# Minibinder design against a Bacteroidota SMP-30/gluconolactonase/LRE-like protein

A site made of β-strands and loops poses a double chemical problem: exposed backbone groups need hydrogen-bond partners, while nonpolar side chains need close-fitting cover. Here the site belonged to an SMP-30/Gluconolactonase/LRE-like region domain-containing protein from Bacteroidota, and the sequence may represent a single domain. All structures and binding changes below were computed by a model that assessed predicted interfaces, and none was measured.

Target sequence: MGTPDGKYLYCADAGAKKTYRYSINNDGTLTNGQLFADQGSDGMTLDVRGNVYFTSKAGVTIYSAQGKKLSNIPIPEPSITNVCFSGRKKDVLFITATTAVYTLKMNVKGVE

Starting 73-residue minibinder: SPLFSSMPPFKFRKGGDVLQMYAMDPETGRLRPFPEEVTREFASRIRGKDLSAEEMARIFMEVMEEYEERQAQ

This is the structural model for those sequences.
Amino acid sequence: MGTPDGKYLYCADAGAKKTYRYSINNDGTLTNGQLFADQGSDGMTLDVRGNVYFTSKAGVTIYSAQGKKLSNIPIPEPSITNVCFSGRKKDVLFITATTAVYTLKMNVKGVE
Amino acid sequence: SPLFSSMPPFKFRKGGDVLQMYAMDPETGRLRPFPEEVTREFASRIRGKDLSAEEMARIFMEVMEEYEERQAQ
């Protein structure tokens, strides 16, 4: 997933359980690949502060743009399949799971 | 894997699992179910469709807006 400023690309590898971040050069090539989070995800989204939201077995895990784990939203489901921001203001976190949908009103807006 | 692993995500199926929808309080984690009318209408609109999470979220917000407009009358 690319950042809205076009400077970074997040790549989650669910099999390896790793997420990498790459810098995007002006010519579109990728450099400086770094381990961003020691987890994979089936779904990922960003907020306007650069926080990264990952689906995980335990719910939705939130990291800062610097890779610091900020929080985990526990979702009582065996599998969390996706996450996005929604609503007219893009301030409702919308979480899809195996048997249910969960929403949370946030104090931050998603990037898309 | 359980029965759910053999099904497309979030496809509602009659005779299978019943779709549930919850608002979660981000401070306490408390779950409140949405009104049954909202859940039924959402499930009806997504049934049998191969939708992204973004498309489902848009449909859900439309259903909620329509519901809230009726309640404000």

Binder strand 1 paired with the target's backbone at Val101 and Thr103, while binder helix 2 lay across target Asn82, Cys84 and Phe94. Mutations were always in the binder. Each variant was built on and compared with the reference, the best design up to that point, initially the starting sequence.

## The paired strand and its flanking contacts

Met21 to Arg in strand 1, with Glu65 to Arg in helix 2, greatly reduced predicted binding. Met21 had packed against target Val101 and Glu65 had formed a salt bridge with target Arg88, but the variant could not be placed reliably. Charge beside a valine and repulsion between arginines were both plausible causes.

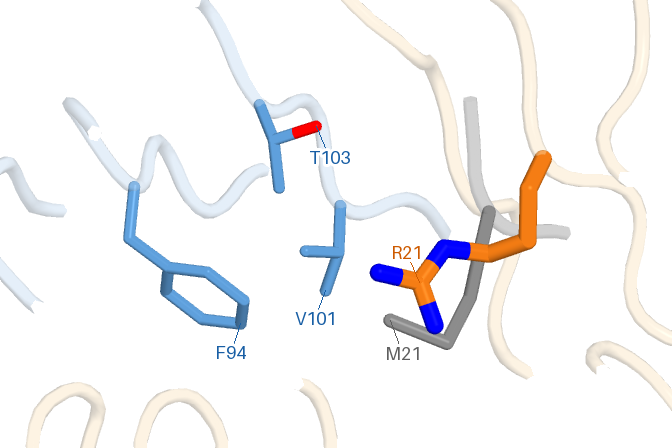
Met21 to Arg near target Phe94, Val101 and Thr103, with the old side chain gray, the new one orange and target residues blue. These views use one predicted model apiece and draw its polar contacts as dashes; a bond that most other predictions lack is treated as absent in the text.

With Met21 to Asn and Ala57 to Leu, the modelled interaction became much weaker, and no dependable pose emerged. Asparagine offered a short polar group where methionine had covered target Val101. In helix 2, leucine may have crowded target Phe94, against which the small Ala57 had rested. The two effects could not be separated.

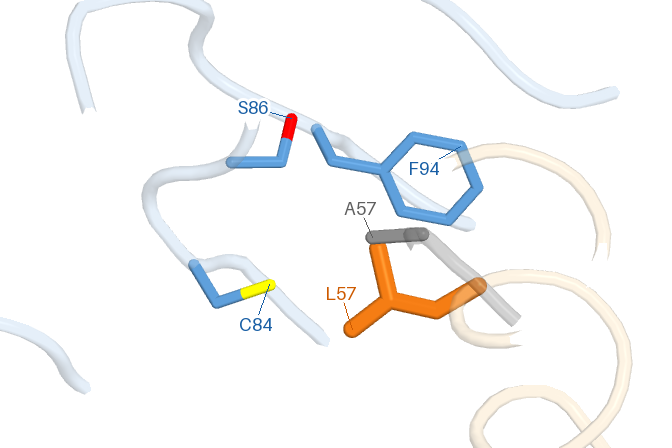
Ala57 to Leu beside target Cys84, Ser86 and Phe94.

Gln20 to Ile in strand 1 and Phe34 to Ala in a loop together had a strongly negative predicted effect. Gln20 had hydrogen-bonded to target Val101 through its backbone, and Phe34 had leaned on target Thr103. The variant's placement was uncertain. Losing the aromatic ring could have left a cavity, although the isoleucine may also have contributed.

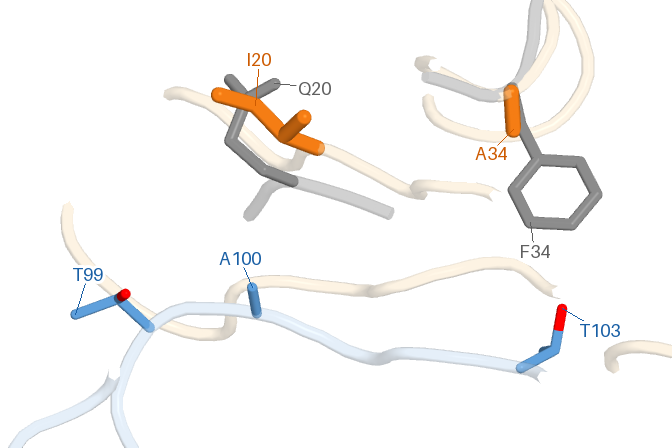
Gln20 to Ile and Phe34 to Ala, overlaid on the earlier design's pose, with target Thr99, Ala100 and Thr103.

Met21 to Phe, on its own, sharply reduced predicted binding. The contact with target Val101 gave way to a complex with no trustworthy pose. Since phenylalanine is also nonpolar, hydrophobicity alone appeared insufficient, and the position probably depended on methionine's slim, flexible shape.

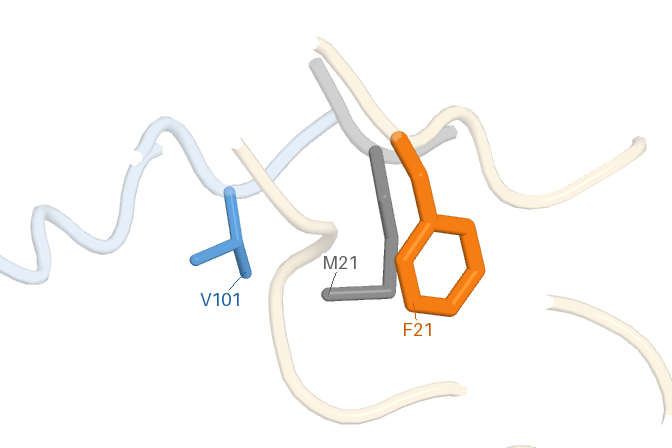
Met21 to Phe next to target Val101.

Ala23 to Leu in strand 1 left predicted binding essentially unchanged. Both side chains only grazed target Thr103, so the extra bulk apparently found little to cover, and binder Tyr22 lost its contact with target Ala100. The starting design remained the reference.

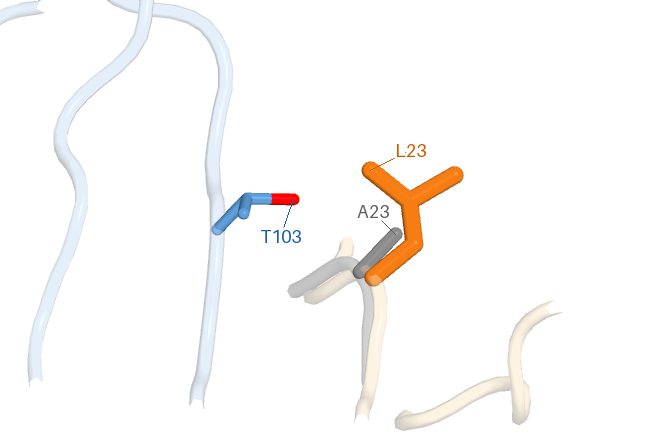
Ala23 to Leu near target Thr103.

## Helix 2 against the target's strands

Ala53 to Ile in helix 2 improved predicted binding. Alanine had reached only target Asn82, whereas isoleucine also packed against Val83, Cys84, Phe94 and Thr96. The branched side chain seemed to fill a largely nonpolar space that a methyl group had left open. The pose shifted and binder Glu54 drew back from target Cys84. This variant became the reference.

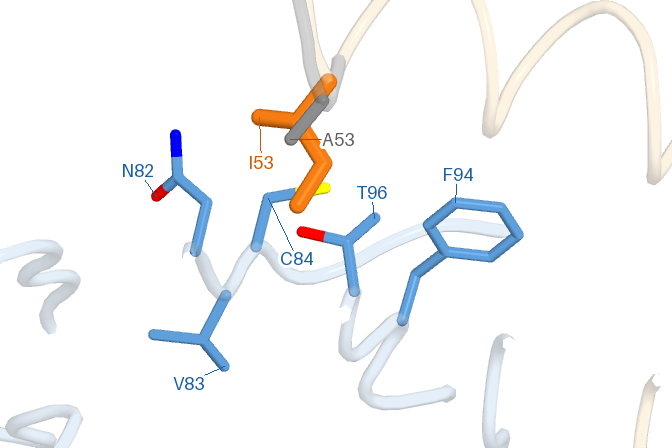
Ala53 to Ile among target Asn82, Val83, Cys84, Phe94 and Thr96.

When Ala23 to Leu was combined with Glu54 to Pro in helix 2, the modelled interface deteriorated severely. The pose moved, yet positions 23 and 54 kept their marginal contacts with target Thr103 and Cys84, respectively, so these contacts did not explain the loss. Leu23 had been tolerated earlier, which cast suspicion on proline, whose ring may have constrained the backbone next to Ile53.

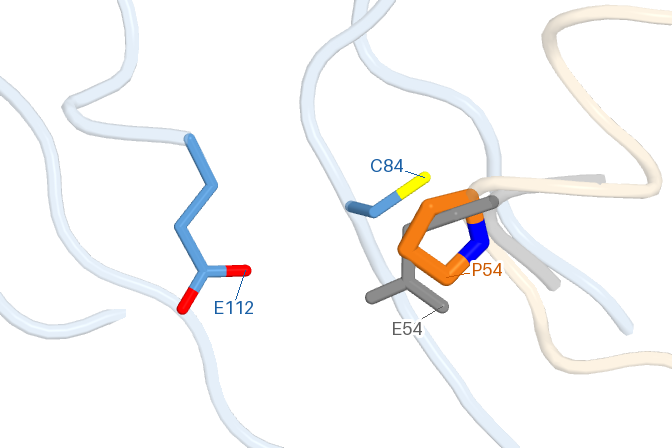
Glu54 to Pro with target Cys84 and Glu112.

## Packing around the binder's strands and helix 2

Tyr22 to Trp and Met24 to Glu, both in strand 1, weakened the modelled interaction. Their backbone hydrogen bonds survived, as did packing on target Tyr102 and Leu104, but position 22 lost target Ala100 and position 24 lost Ile75. In the shifted pose, binder Leu19 met target Ala100 and binder Phe60 met Thr103. A carboxylate probably suited the isoleucine and leucine surface poorly, though the larger ring could share the blame.

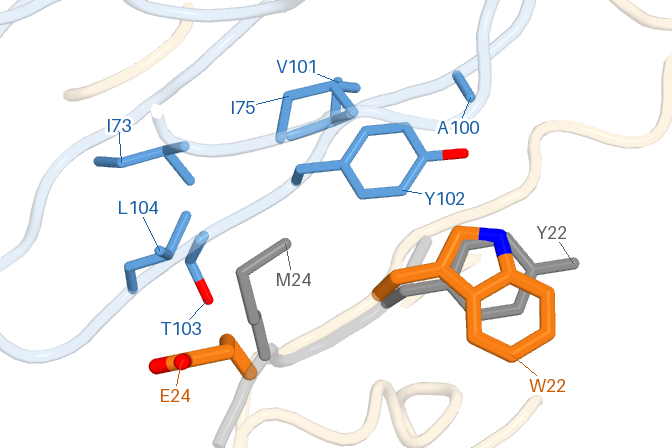
Tyr22 to Trp and Met24 to Glu along target Ile73, Ile75 and Ala100 through Leu104.

Pairing Ala23 to Leu with Met61 to Ile in helix 2 made no appreciable difference to predicted binding. Leu23 again skimmed target Thr103, while Ile61 kept Gly87 but gave up Ser86 and Val92. As the pose adjusted, binder Phe10 gained target Thr96 and Thr98, and binder Leu19 replaced Tyr22 against target Ala100. Methionine's longer reach appeared dispensable, or its loss was offset.

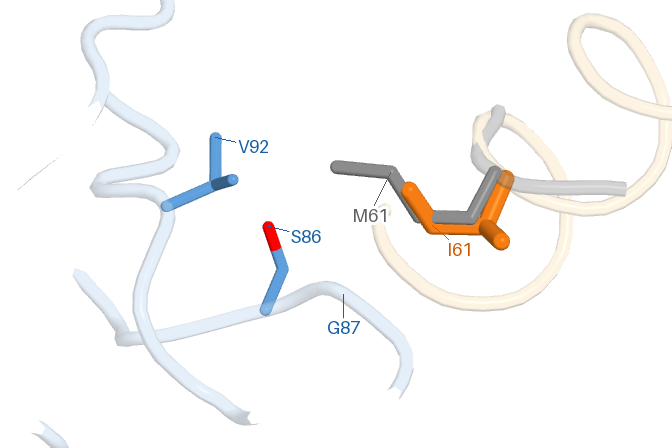
Met61 to Ile beside target Ser86, Gly87 and Val92.

The predicted effect of Leu31 to Tyr in strand 2, together with Ile53 to Leu, was strongly negative. Tyr31 retained target Pro76 and Tyr102, added Ile75 and hydrogen-bonded to the backbone of Pro74. Leu53 kept isoleucine's partners except target Thr96, and binder Phe10 met target Val101 in a shifted pose. Altered branching at 53 or extra bulk at 31 may have spoiled the fit, but the contacts alone did not account for so large a loss.

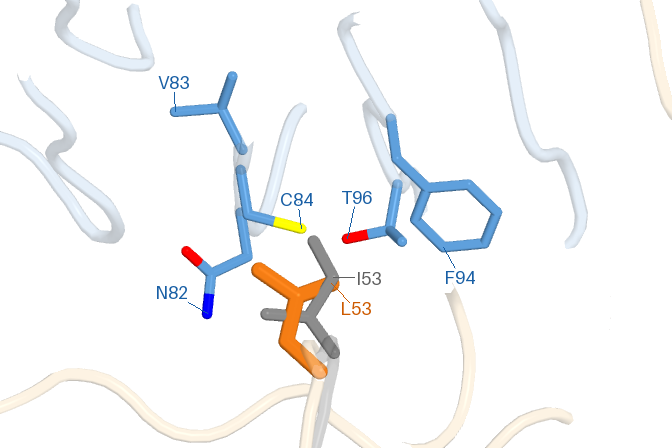
Ile53 to Leu among target Asn82, Val83, Cys84, Phe94 and Thr96.

## The target's loop around Thr99

Lys11 to Ile, in a binder loop, reduced predicted binding. Lysine had made no persistent target contact, and isoleucine only brushed target Ala97, Thr98 and Thr99. These contacts gave no clear explanation, although a nonpolar side chain may have been poorly suited to an apparently exposed position.

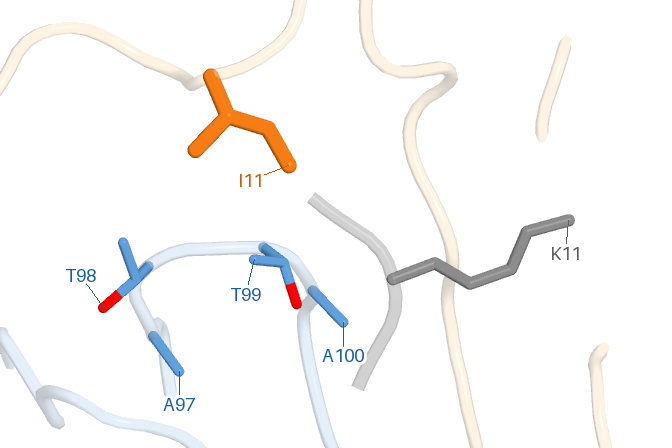
Lys11 to Ile near target Ala97, Thr98, Thr99 and Ala100, with the old binder superimposed on the new pose.

With Lys11 to Asn and Gln20 to Arg, the modelled interaction grew stronger. Asn11, like lysine, had no lasting target partner. Arg20 kept the backbone pairing with target Val101, extended it to Thr99, formed a further hydrogen bond to Thr99, packed on Ala100 and made a salt bridge with Glu77. Arginine's length and positive charge suggested an explanation, but neither mutation was tested alone.

The pose also shifted, bringing binder Phe4, Phe10 and Leu19 onto target Met1, Thr98 and Ala100, respectively. Binder Tyr22 left target Ala100, and binder Met61 left Ser86 and Val92. Both mutations joined Ile53 in the new reference.

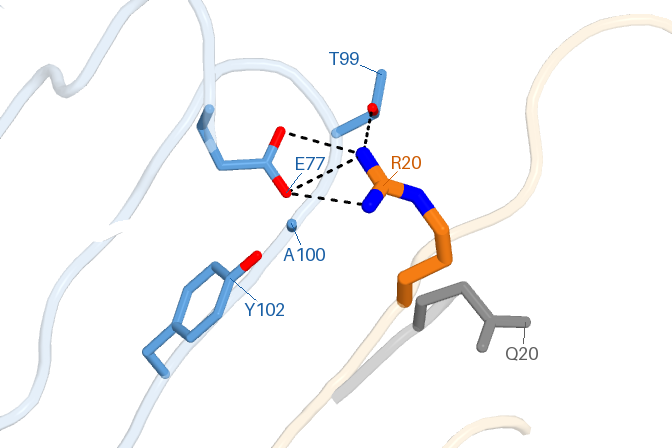
Gln20 to Arg with target Glu77, Thr99, Ala100 and Tyr102.

## The helical side of the interface

Glu54 to Arg in helix 2 left predicted binding about level. Glutamate had scarcely reached target Cys84, while arginine packed against it and formed a salt bridge with target Glu112. Binder Phe4 and Phe10, however, lost target Met1 and Thr98. The gains and losses may have cancelled, or the new ion pair may have been worth little in water.

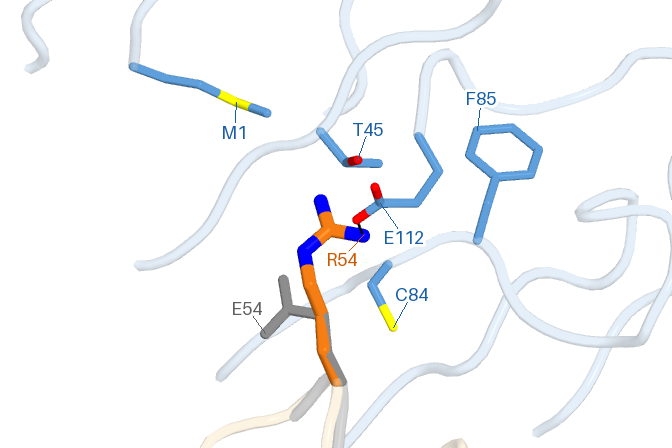
Glu54 to Arg with target Met1, Thr45, Cys84, Phe85 and Glu112.

After Phe60 to Tyr in helix 2, the modelled interaction was comparable to that of the reference. The ring stayed on target Phe94 and also touched Thr103, while binder Phe4 lost target Met1. The added hydroxyl gained no hydrogen bond to the target, consistent with the shared aromatic ring doing the work.

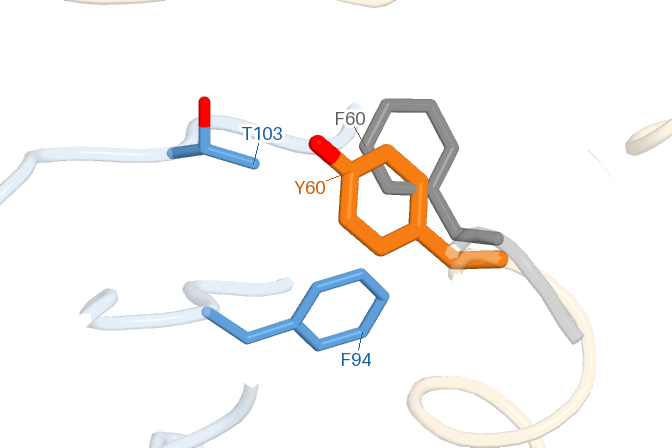
Phe60 to Tyr beside target Phe94 and Thr103.

Met61 to Asp had a neutral predicted effect. Packing against target Gly87 was exchanged for a hydrogen bond to its backbone, and binder Phe60 gained target Thr103. Tolerance of both isoleucine and aspartate suggested that position 61 lay at an undemanding rim of the interface.

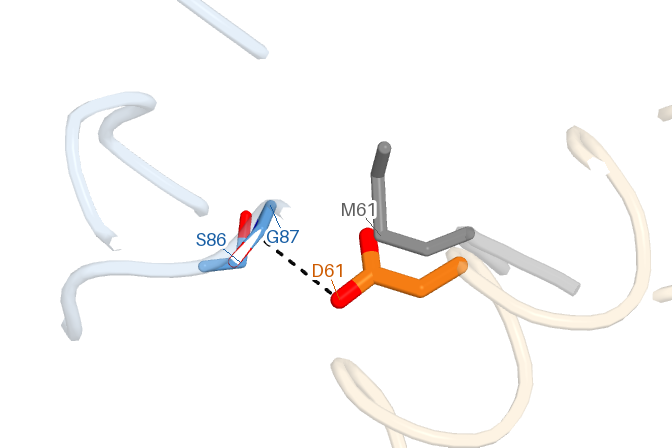
Met61 to Asp near target Ser86 and Gly87.

Thr39 to Ile in helix 1, combined with Met61 to Asp, also left predicted binding unchanged. Neither residue at 39 held a steady target contact, so the new nonpolar group apparently had nothing to offer the interface. Asp61 both packed on target Gly87 and hydrogen-bonded to its backbone, while binder Phe4 lost target Met1. The reference was retained.

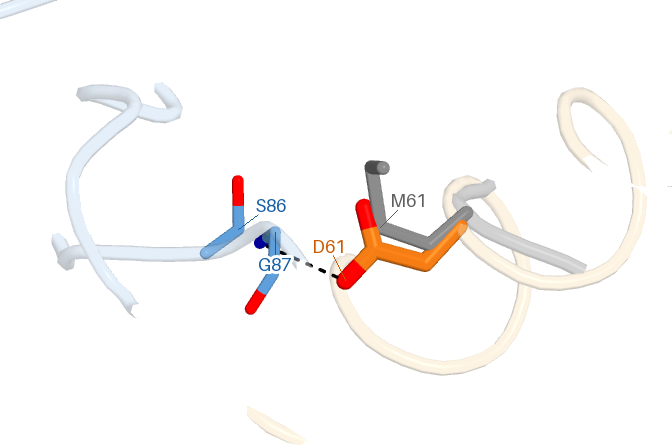
Met61 to Asp, from the variant with Thr39 to Ile, beside target Ser86 and Gly87.

## The resulting interface

The best design overall carried Lys11 to Asn, Gln20 to Arg and Ala53 to Ile. Its interface was modelled with confidence, and its predicted binding was greatly improved over the start.

Final sequence: SPLFSSMPPFNFRKGGDVLRMYAMDPETGRLRPFPEEVTREFASRIRGKDLSIEEMARIFMEVMEEYEERQAQ

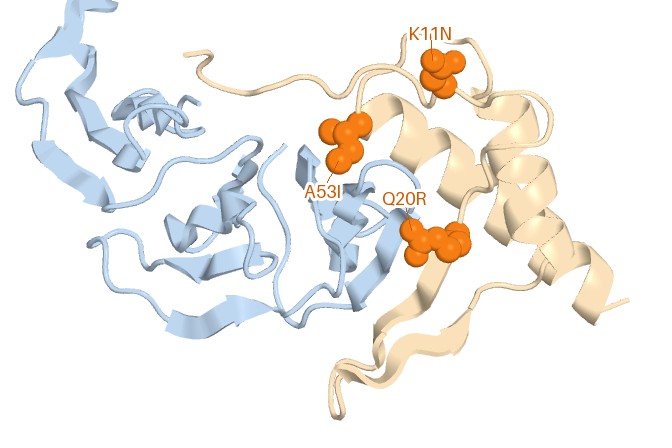
The whole final complex, with the target pale blue, the binder pale orange and side chains that differ from the start as orange spheres.

The predictions favored a binder strand paired with the target's backbone from Thr99 to Thr103. Along it, they favored flexible Met21 over target Val101, Tyr22 against Tyr102 and nonpolar Met24 against Leu104. Long, positive Arg20 reached target Glu77, although its benefit was seen only alongside Asn11. In helix 2, the clearest preference was for branched, nonpolar Ile53 on the target patch of Asn82, Val83, Cys84, Phe94 and Thr96.

The favored design also kept Met56, small Ala57 and an aromatic residue at 60 over target Phe94, Leu31 and Phe34 beside the paired strands, and acidic Glu65 opposite target Arg88. Binder positions 23, 39 and 61 tolerated the substitutions tried, without predicted gain.

The predictions argued directly against phenylalanine at 21 and isoleucine at 11. Paired mutations gave less certain reasons to avoid polar or charged residues at 21, extra bulk at 22, 31 or 57, an acid at 24, isoleucine at 20, alanine at 34, leucine at 53, proline at 54 and a positive charge at 65.